The target is a bacterial DUF2203 family protein.

Target sequence: MKLFTVEEANRLLPKVRAIVEEIQRAHRQLRAFREEARRAAQKSEANGGIDGGALFAAALVGMSERILELETLGVQLKDCERGLVDFPHLRDGRVVLLCWHVGEGDQIEWWHEWDAGFAGRQRL

Starting nanobody, numbered sequentially along its chain: QVQLVESGGGLVQPRGSLRLSCAASGFTSSILVMSWYRQAPGKEREMVSTIVLDIGITNYSDSVKGRFTISRDNAKNTVYLHMNSLKPEDTAVYYCNAQIKGGRPWGQGTQVTVSS

The two are predicted to dock like this:
């Protein structure tokens, strides 16, 4: 586990945003592909052509690589769809989580307890 | 369940040294962080020192930095607070705390008194 100060997390945030936006895009592509495959299966149609399979595989590989990149940075991905991440942070004798998602600004403004989720966020 | 037992408190002269121990027992594999807090009469409990057990990162309040050292034995079930250059304002009950999933159990505390 890597610990971040607020300043360290904020310095990393532009890189994290770029990675998370790529994860979001890949997630949307995979969801769309799975939905189309489900519809084709319900109509007893063959699903997945060579072109569709290649795009699906590329999205899987790309998403996996971006998730690994976040893990290597010590950043925790919590929700691919929202682009929600947590940064481990030492606060008053305990590990808490600095909390940010793509829809928020260029600085981290929120934290929550280790056992709390997004709903338990508190302003810095 | 985790139980914490502090020991090593006592009366000490200013500029003296003391070592506190916190022995953890029970479900100790769940402990993420062990910390020392202190509470002087009429004051709120405050963080003194912290160790994050899996990575060994330590932290100190500004009031004790450079004078106190937190450490852990090889068994990883006991942490120590080495207190040097003690001052009268260090007089407090010292509490051990653990961060575990679903809780933050506390020890009963050990009194440290620094007086000339």
């Amino acid at each position: 586990m890597k610990l971040f100060t607020v300043e360290e997390a904020n310095r990393l945030l532009p890189k994290v945003r770029a990675i998370v936006e790529e994860i979001q895009r890949a997630h949307r592509q995979l969801r769309a592909f799975r939905e189309e495959a489900r519809r084709a299966a319900q109509k007893s149609e063959a699903n997945g052509g060579i072109d569709g399979g290649a795009l699906f595989a590329a999205a899987l590989v790309g998403m996996s690589e971006r998730i690994l990149e976040l893990e290597t940075l010590g950043v925790q991905l919590k929700d691919c769809e929202r682009g929600l991440v947590d940064f481990p942070h030492l606060r008053d004798g305990r590990v808490v989580l600095l909390c940010w998602h793509v829809g928020e600004g260029d600085q981290i403004e929120w934290w929550h307890e280790w056992d709390a989720g997004f709903a338990g966020r508190q302003r810095l | 369940q985790v139980q914490l037992v502090e020991s090593g408190g006592g009366l000490v002269q200013p500029r003296g040294s003391l070592r506190l121990s916190c022995a953890a027992s029970g479900f100790t594999s769940s402990i993420l962080v062990m910390s020392w807090y202190r509470q002087a009469p009429g004051k709120e409990r405050e963080m003194v020192s912290t160790i994050v057990l899996d990575i060994g990162i330590t932290n100190y309040s500004d009031s004790v930095k450079g004078r106190f050292t937190i450490s852990r034995d090889n068994a990883k079930n006991t942490v120590y607070l080495h207190m040097n250059s003690l001052k009268p304002e260090d007089t407090a009950v010292y509490y051990c705390n653990a961060q575990i999933k679903g809780g933050r159990p506390w020890g009963q505390g050990t009194q440290v008194t620094v007086s000339s």

All structures and binding outcomes here come from prediction, not from laboratory measurement.

The first variant is T50F/I55W/I57F/Q99Y. In the starting binder, T50 rests on target L90 and G93, I55 and I57 on L3, and Q99 on R94 and V95, with a hydrogen bond to the V95 backbone. Swapped in, these replacements severely impair predicted binding. No reliable pose emerges, perhaps because four aromatic rings overfill the interface. The starting design remains the current lead.

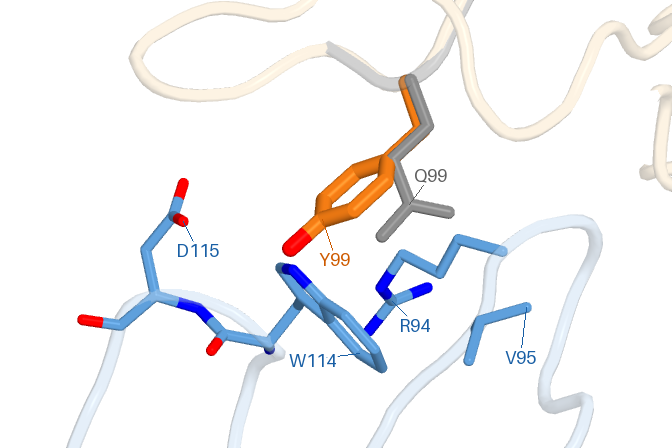
Q99Y overlaid on the lead's pose near target R94 and V95, with the old side chain gray, the new one orange and target residues blue. Here and below, any dashes link polar atoms that lie close in one sampled model; a bond that most other predictions lack is treated as absent in the text.

L32Y/K101R alters a leucine lying against target V95 and W114 and a lysine that grazes D115. This variant is predicted to be a far weaker binder than the current lead. Its placement is uncertain; tyrosine may be too large for the leucine's space.

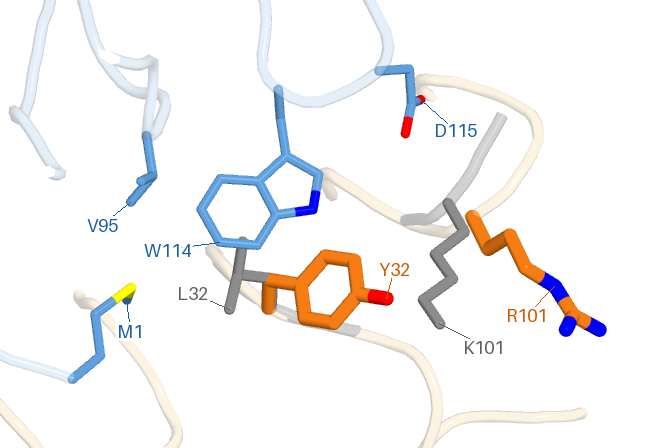
L32Y/K101R overlaid on the lead's pose near target V95, W114 and D115.

G103A/R104N changes a CDR3 glycine at the edge of target D115 and an arginine lying against the similarly charged R94. Should it be adopted, the target is expected to be held much more weakly. No convincing complex forms, so any relief of charge repulsion may be outweighed by lost packing or glycine flexibility.

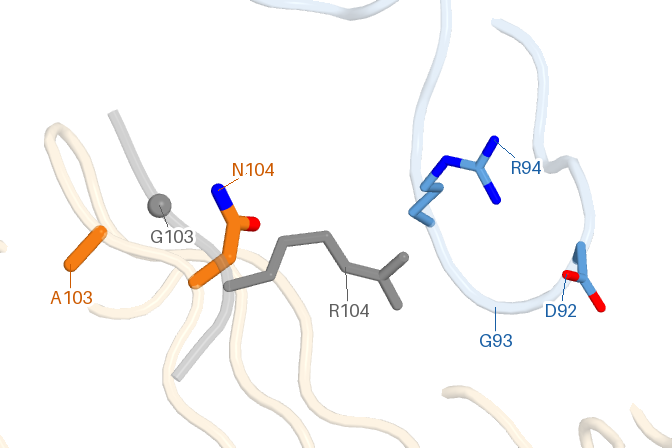
G103A/R104N overlaid on the lead's pose near target D92, G93 and R94.

In V33L/S35H/Q99M/G103R, the original V33 skims target G93 and V95, and G103 skims D115, while S35 and Q99 hydrogen-bond to the G93 and V95 backbones. Relative to the current lead, the set seems to strongly disfavor complex formation. The pose is unresolved, plausibly through crowding and the loss of glutamine's amide.

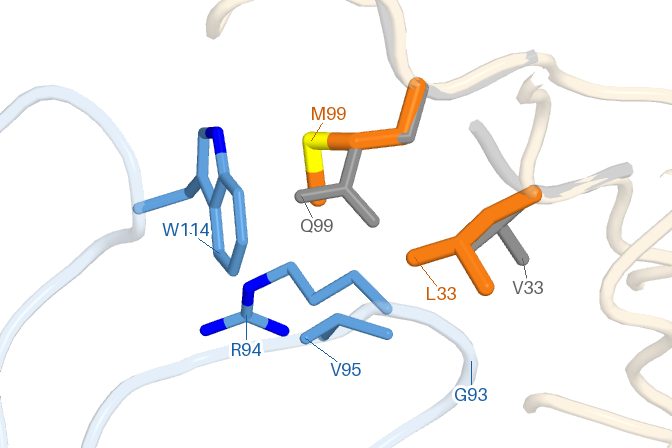
Q99M and V33L overlaid on the lead's pose near target G93, R94 and V95.

V33S/I57S replaces the valine bordering target G93 and V95 and an isoleucine resting on L3. The change boosts predicted binding, and the variant becomes the current lead. Both serines make only light contact, but binder L32 now reaches target M1, V52 meets V95, and T50 trades its L90 contact for a hydrogen bond to the G93 backbone. Smaller side chains may let their neighbors settle closer.

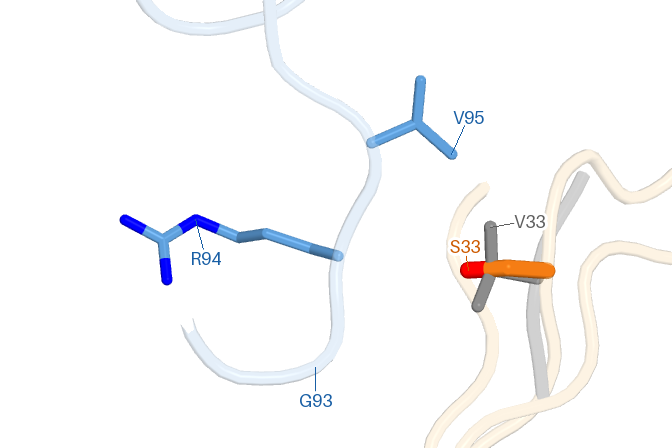
V33S beside target G93, R94 and V95.

S33R/S57A revisits these serines, which brush target G93 and R94, and L3, respectively. The variant is modelled as a much weaker binder than the current lead. It finds no dependable pose, possibly because arginine brings bulk and positive charge next to target R94.

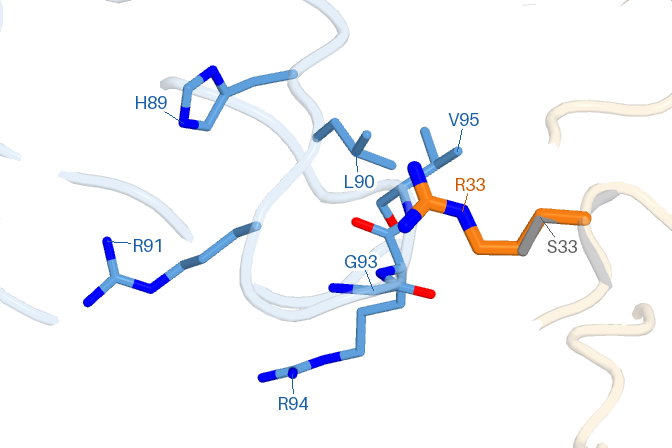
S33R overlaid on the lead's pose near target R91, G93 and R94.

I55L/S57N/Q99I/G102N involves the binder's contacts with target M1 and L3 (I55), a slight touch on L3 (S57), and hydrogen bonds to V95 (Q99) and D115 (the G102 backbone). With it, the predicted hold on the target is far looser. No pose is trustworthy. Isoleucine cannot reproduce glutamine's side-chain hydrogen bonding, which may contribute.

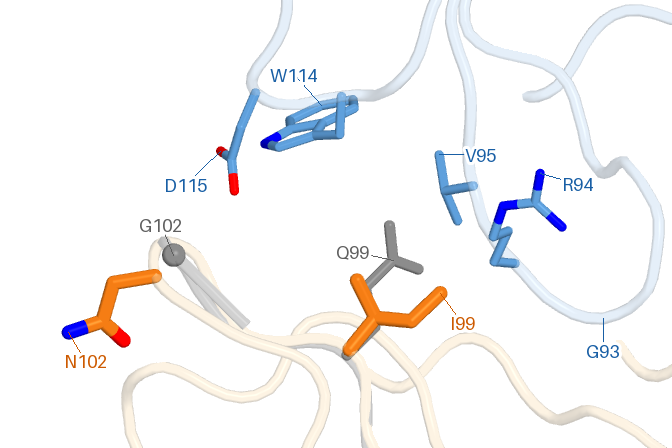
Q99I and G102N overlaid on the lead's pose near target R94, V95 and D115.

Next comes L32G/S33D/V52I/N59S. Binder L32 contacts target M1, V95 and W114, S33 borders G93 and R94, V52 meets L3 and V95, and N59 lies on L90. These replacements appear to disfavor the complex sharply, leaving its geometry undefined. Glycine removes a hydrophobic side chain serving three target residues, one plausible cause.

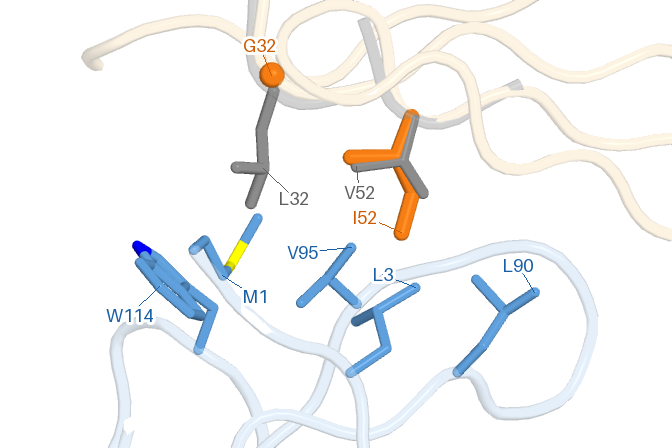
V52I and L32G overlaid on the lead's pose near target M1, L3, V95 and W114.

T50N/I100T/G102L/G103Y changes the threonine bonded to target G93 and three CDR3 residues near D115, of which G102 bonds to it through the backbone. Predicted binding is badly impaired, with no credible pose. Large side chains in place of both glycines may distort the loop.

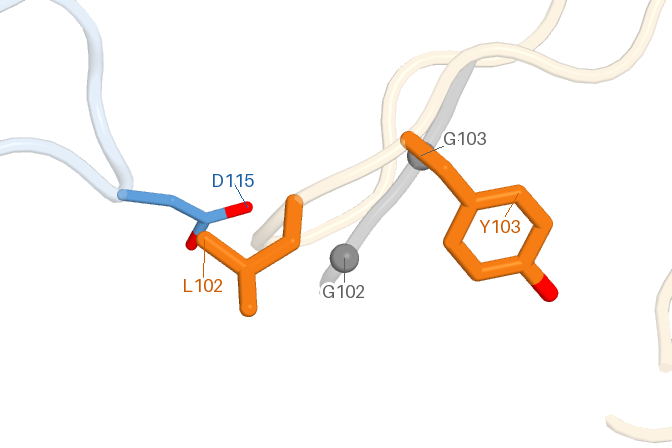
G102L and G103Y overlaid on the lead's pose near target D115.

N59H replaces only the CDR2 asparagine resting on target L90. This variant is a stronger predicted binder and takes over as the current lead. Histidine keeps the same partner, so the contacts do not explain the gain, although its flat ring may cover the leucine better.

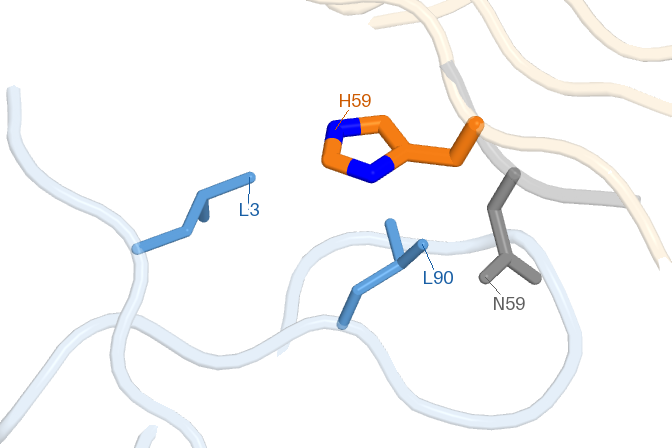
N59H beside target L3 and L90.

In S35A/T58I/I100L/G102R, the original S35 bonds to the target's G93 backbone, T58 has no lasting contact, I100 grazes D115, and G102 bonds to D115 through its backbone. With these replacements, the target is expected to be held more tightly, making this the current lead.

A35 gives up the hydrogen bond, I58 stays clear of the target, L100 brushes W114, and R102 only skims D115. The backbone bond to D115 passes to binder G103, while L32 leaves target V95. A resettled CDR3 may underlie the gain, but no single replacement can be credited.

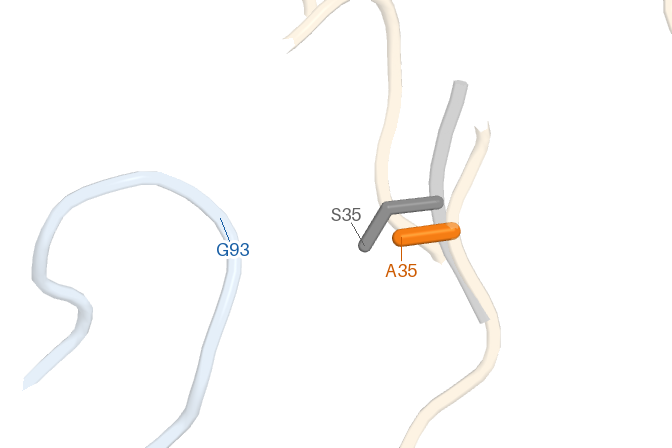
S35A beside target G93.

S33R, this time alone, replaces the serine that now just touches target G93. It seems to strongly disfavor complex formation, and no reliable pose remains. Arginine is enough to cause the loss, probably because space is tight and target R94 carries the same charge.

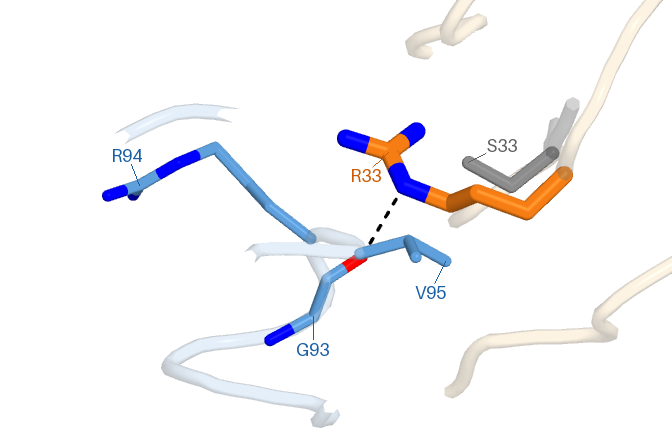
S33R beside target G93, R94 and V95.

K101R exchanges a lysine on the fringe of target W114 and D115. It leaves predicted binding essentially unaltered, and the current lead keeps its lysine. Arginine preserves the charge and the same light contacts. This points to L32Y as the likelier problem in L32Y/K101R, though that pair was tried on a different lead.

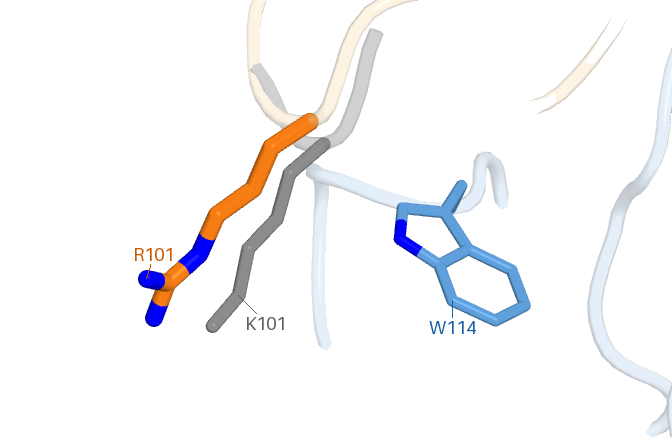
K101R beside target W114.

L100S changes the leucine that brushes target W114. The variant is a weaker predicted binder than the current lead and is set aside. Serine has no steady contact, and binder G103 loses its backbone bond to target D115. Leucine may therefore help shape CDR3 despite touching so little.

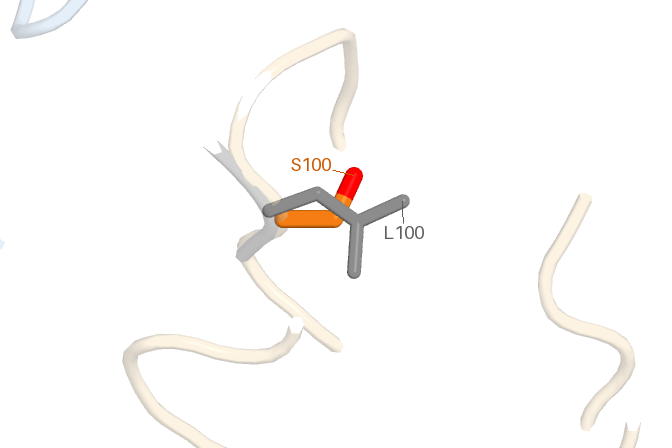
L100S, with no target residue close enough to be drawn.

D54M/H59Y replaces an aspartate that rests on target M1 and bonds to its backbone, along with the histidine on L90. If it is adopted, the predicted grip becomes much weaker. M54 still touches M1 but makes no hydrogen bond, Y59 spans target L3 and L90, and binder Q99 regains R94. The added packing may not repay the lost bond, although neither replacement is tested alone.

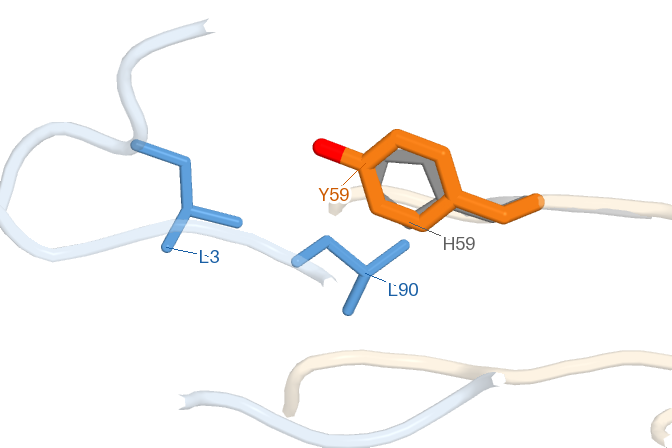
H59Y beside target L3 and L90.

L32S/A35V/I55N/K101S alters residues lying against target W114 (L32) and M1 and L3 (I55), plus light contacts with G93 (A35) and W114 and D115 (K101). The set appears highly unfavorable to the complex, whose pose is left uncertain. Polar side chains at 32 and 55 probably suit their nonpolar partners poorly.

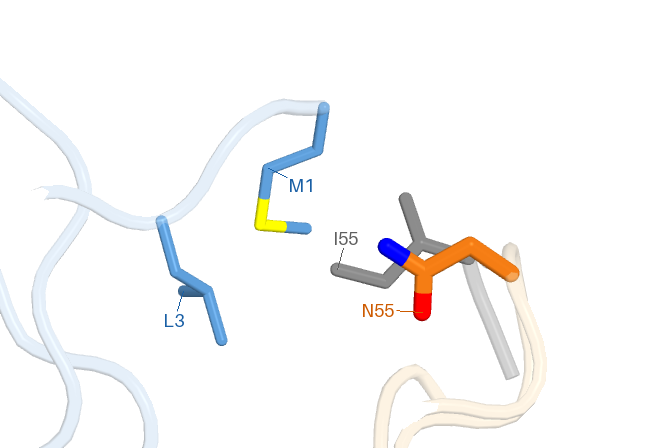
I55N overlaid on the lead's pose near target M1 and L3.

T50L/D54L/I55F/Q99L changes three residues that bond to the target backbone, at G93 (T50), M1 (D54) and V95 (Q99), and the isoleucine on M1 and L3. Predicted binding falls steeply, and no convincing complex remains. Leucine side chains cannot hydrogen-bond, so target backbone groups may be left without partners.

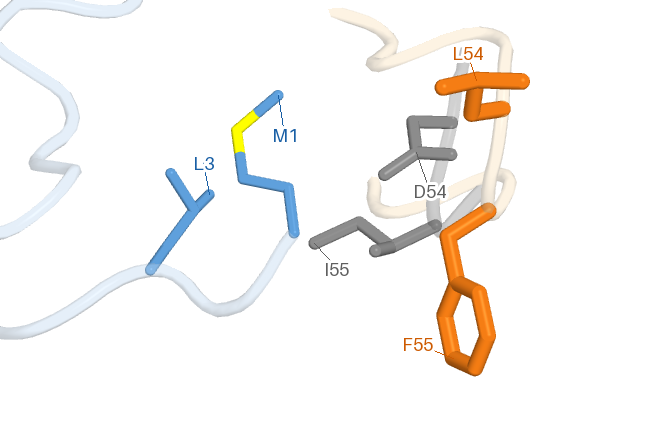
I55F and D54L overlaid on the lead's pose near target M1 and L3.

In S33K/L100E/G103D/R104W, the original S33 and L100 skim target G93 and W114, G103 bonds to D115, and R104 lies along R94. This variant is computed to bind far more weakly than the current lead. It has no dependable pose; lysine near target R94 and two acids near D115 could both introduce repulsion.

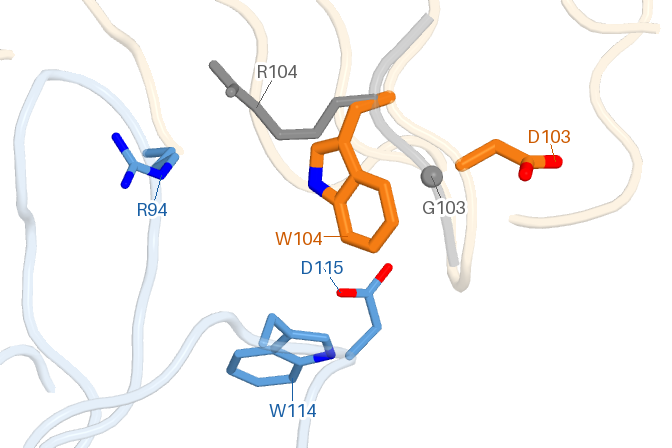
R104W and G103D overlaid on the lead's pose near target R94, W114 and D115.

The best design overall carries V33S/S35A/I57S/T58I/N59H/I100L/G102R. It is predicted to bind far better than the starting nanobody, through a confidently modelled interface.

Final sequence: QVQLVESGGGLVQPRGSLRLSCAASGFTSSILSMAWYRQAPGKEREMVSTIVLDIGSIHYSDSVKGRFTISRDNAKNTVYLHMNSLKPEDTAVYYCNAQLKRGRPWGQGTQVTVSS

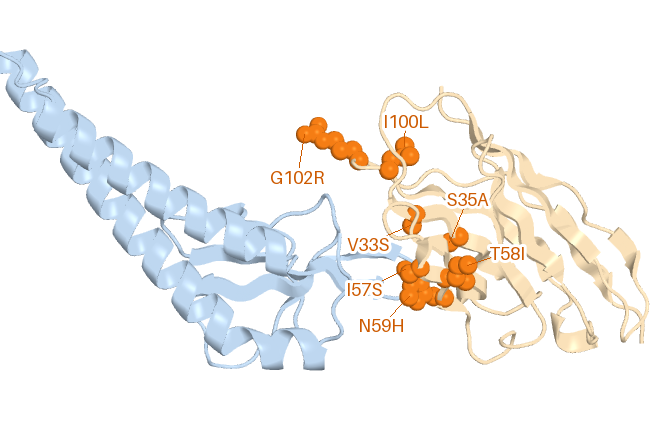
The final complex, with the target pale blue, the binder pale orange and side chains that differ from the start as orange spheres.

Against this target, the predictions favor a binder that combines backbone hydrogen bonds with moderately sized nonpolar contacts. Binder Y37, T50, D54 and Q99 supply polar partners for the target backbone at D92, G93, M1 and V95, while the G103 backbone meets D115. Around them, L32 covers target W114, M47 covers D92 and G93, V52 covers V95, I55 covers M1 and L3, and R104 lies along R94 despite their shared charge. Most of these preferences are inferred from combined replacements, and Y37 and M47 are never varied.

Single replacements give firmer guidance: the predictions favor histidine over asparagine at binder position 59, leucine over serine at 100, and serine over arginine at 33, with lysine or arginine equally acceptable at 101. They argue against bulky positive side chains at 33 and, less directly, against loading the interface with aromatic rings, making 32 and 55 polar, or trading the hydrogen-bonding residues at 50, 54 and 99 for hydrophobic ones.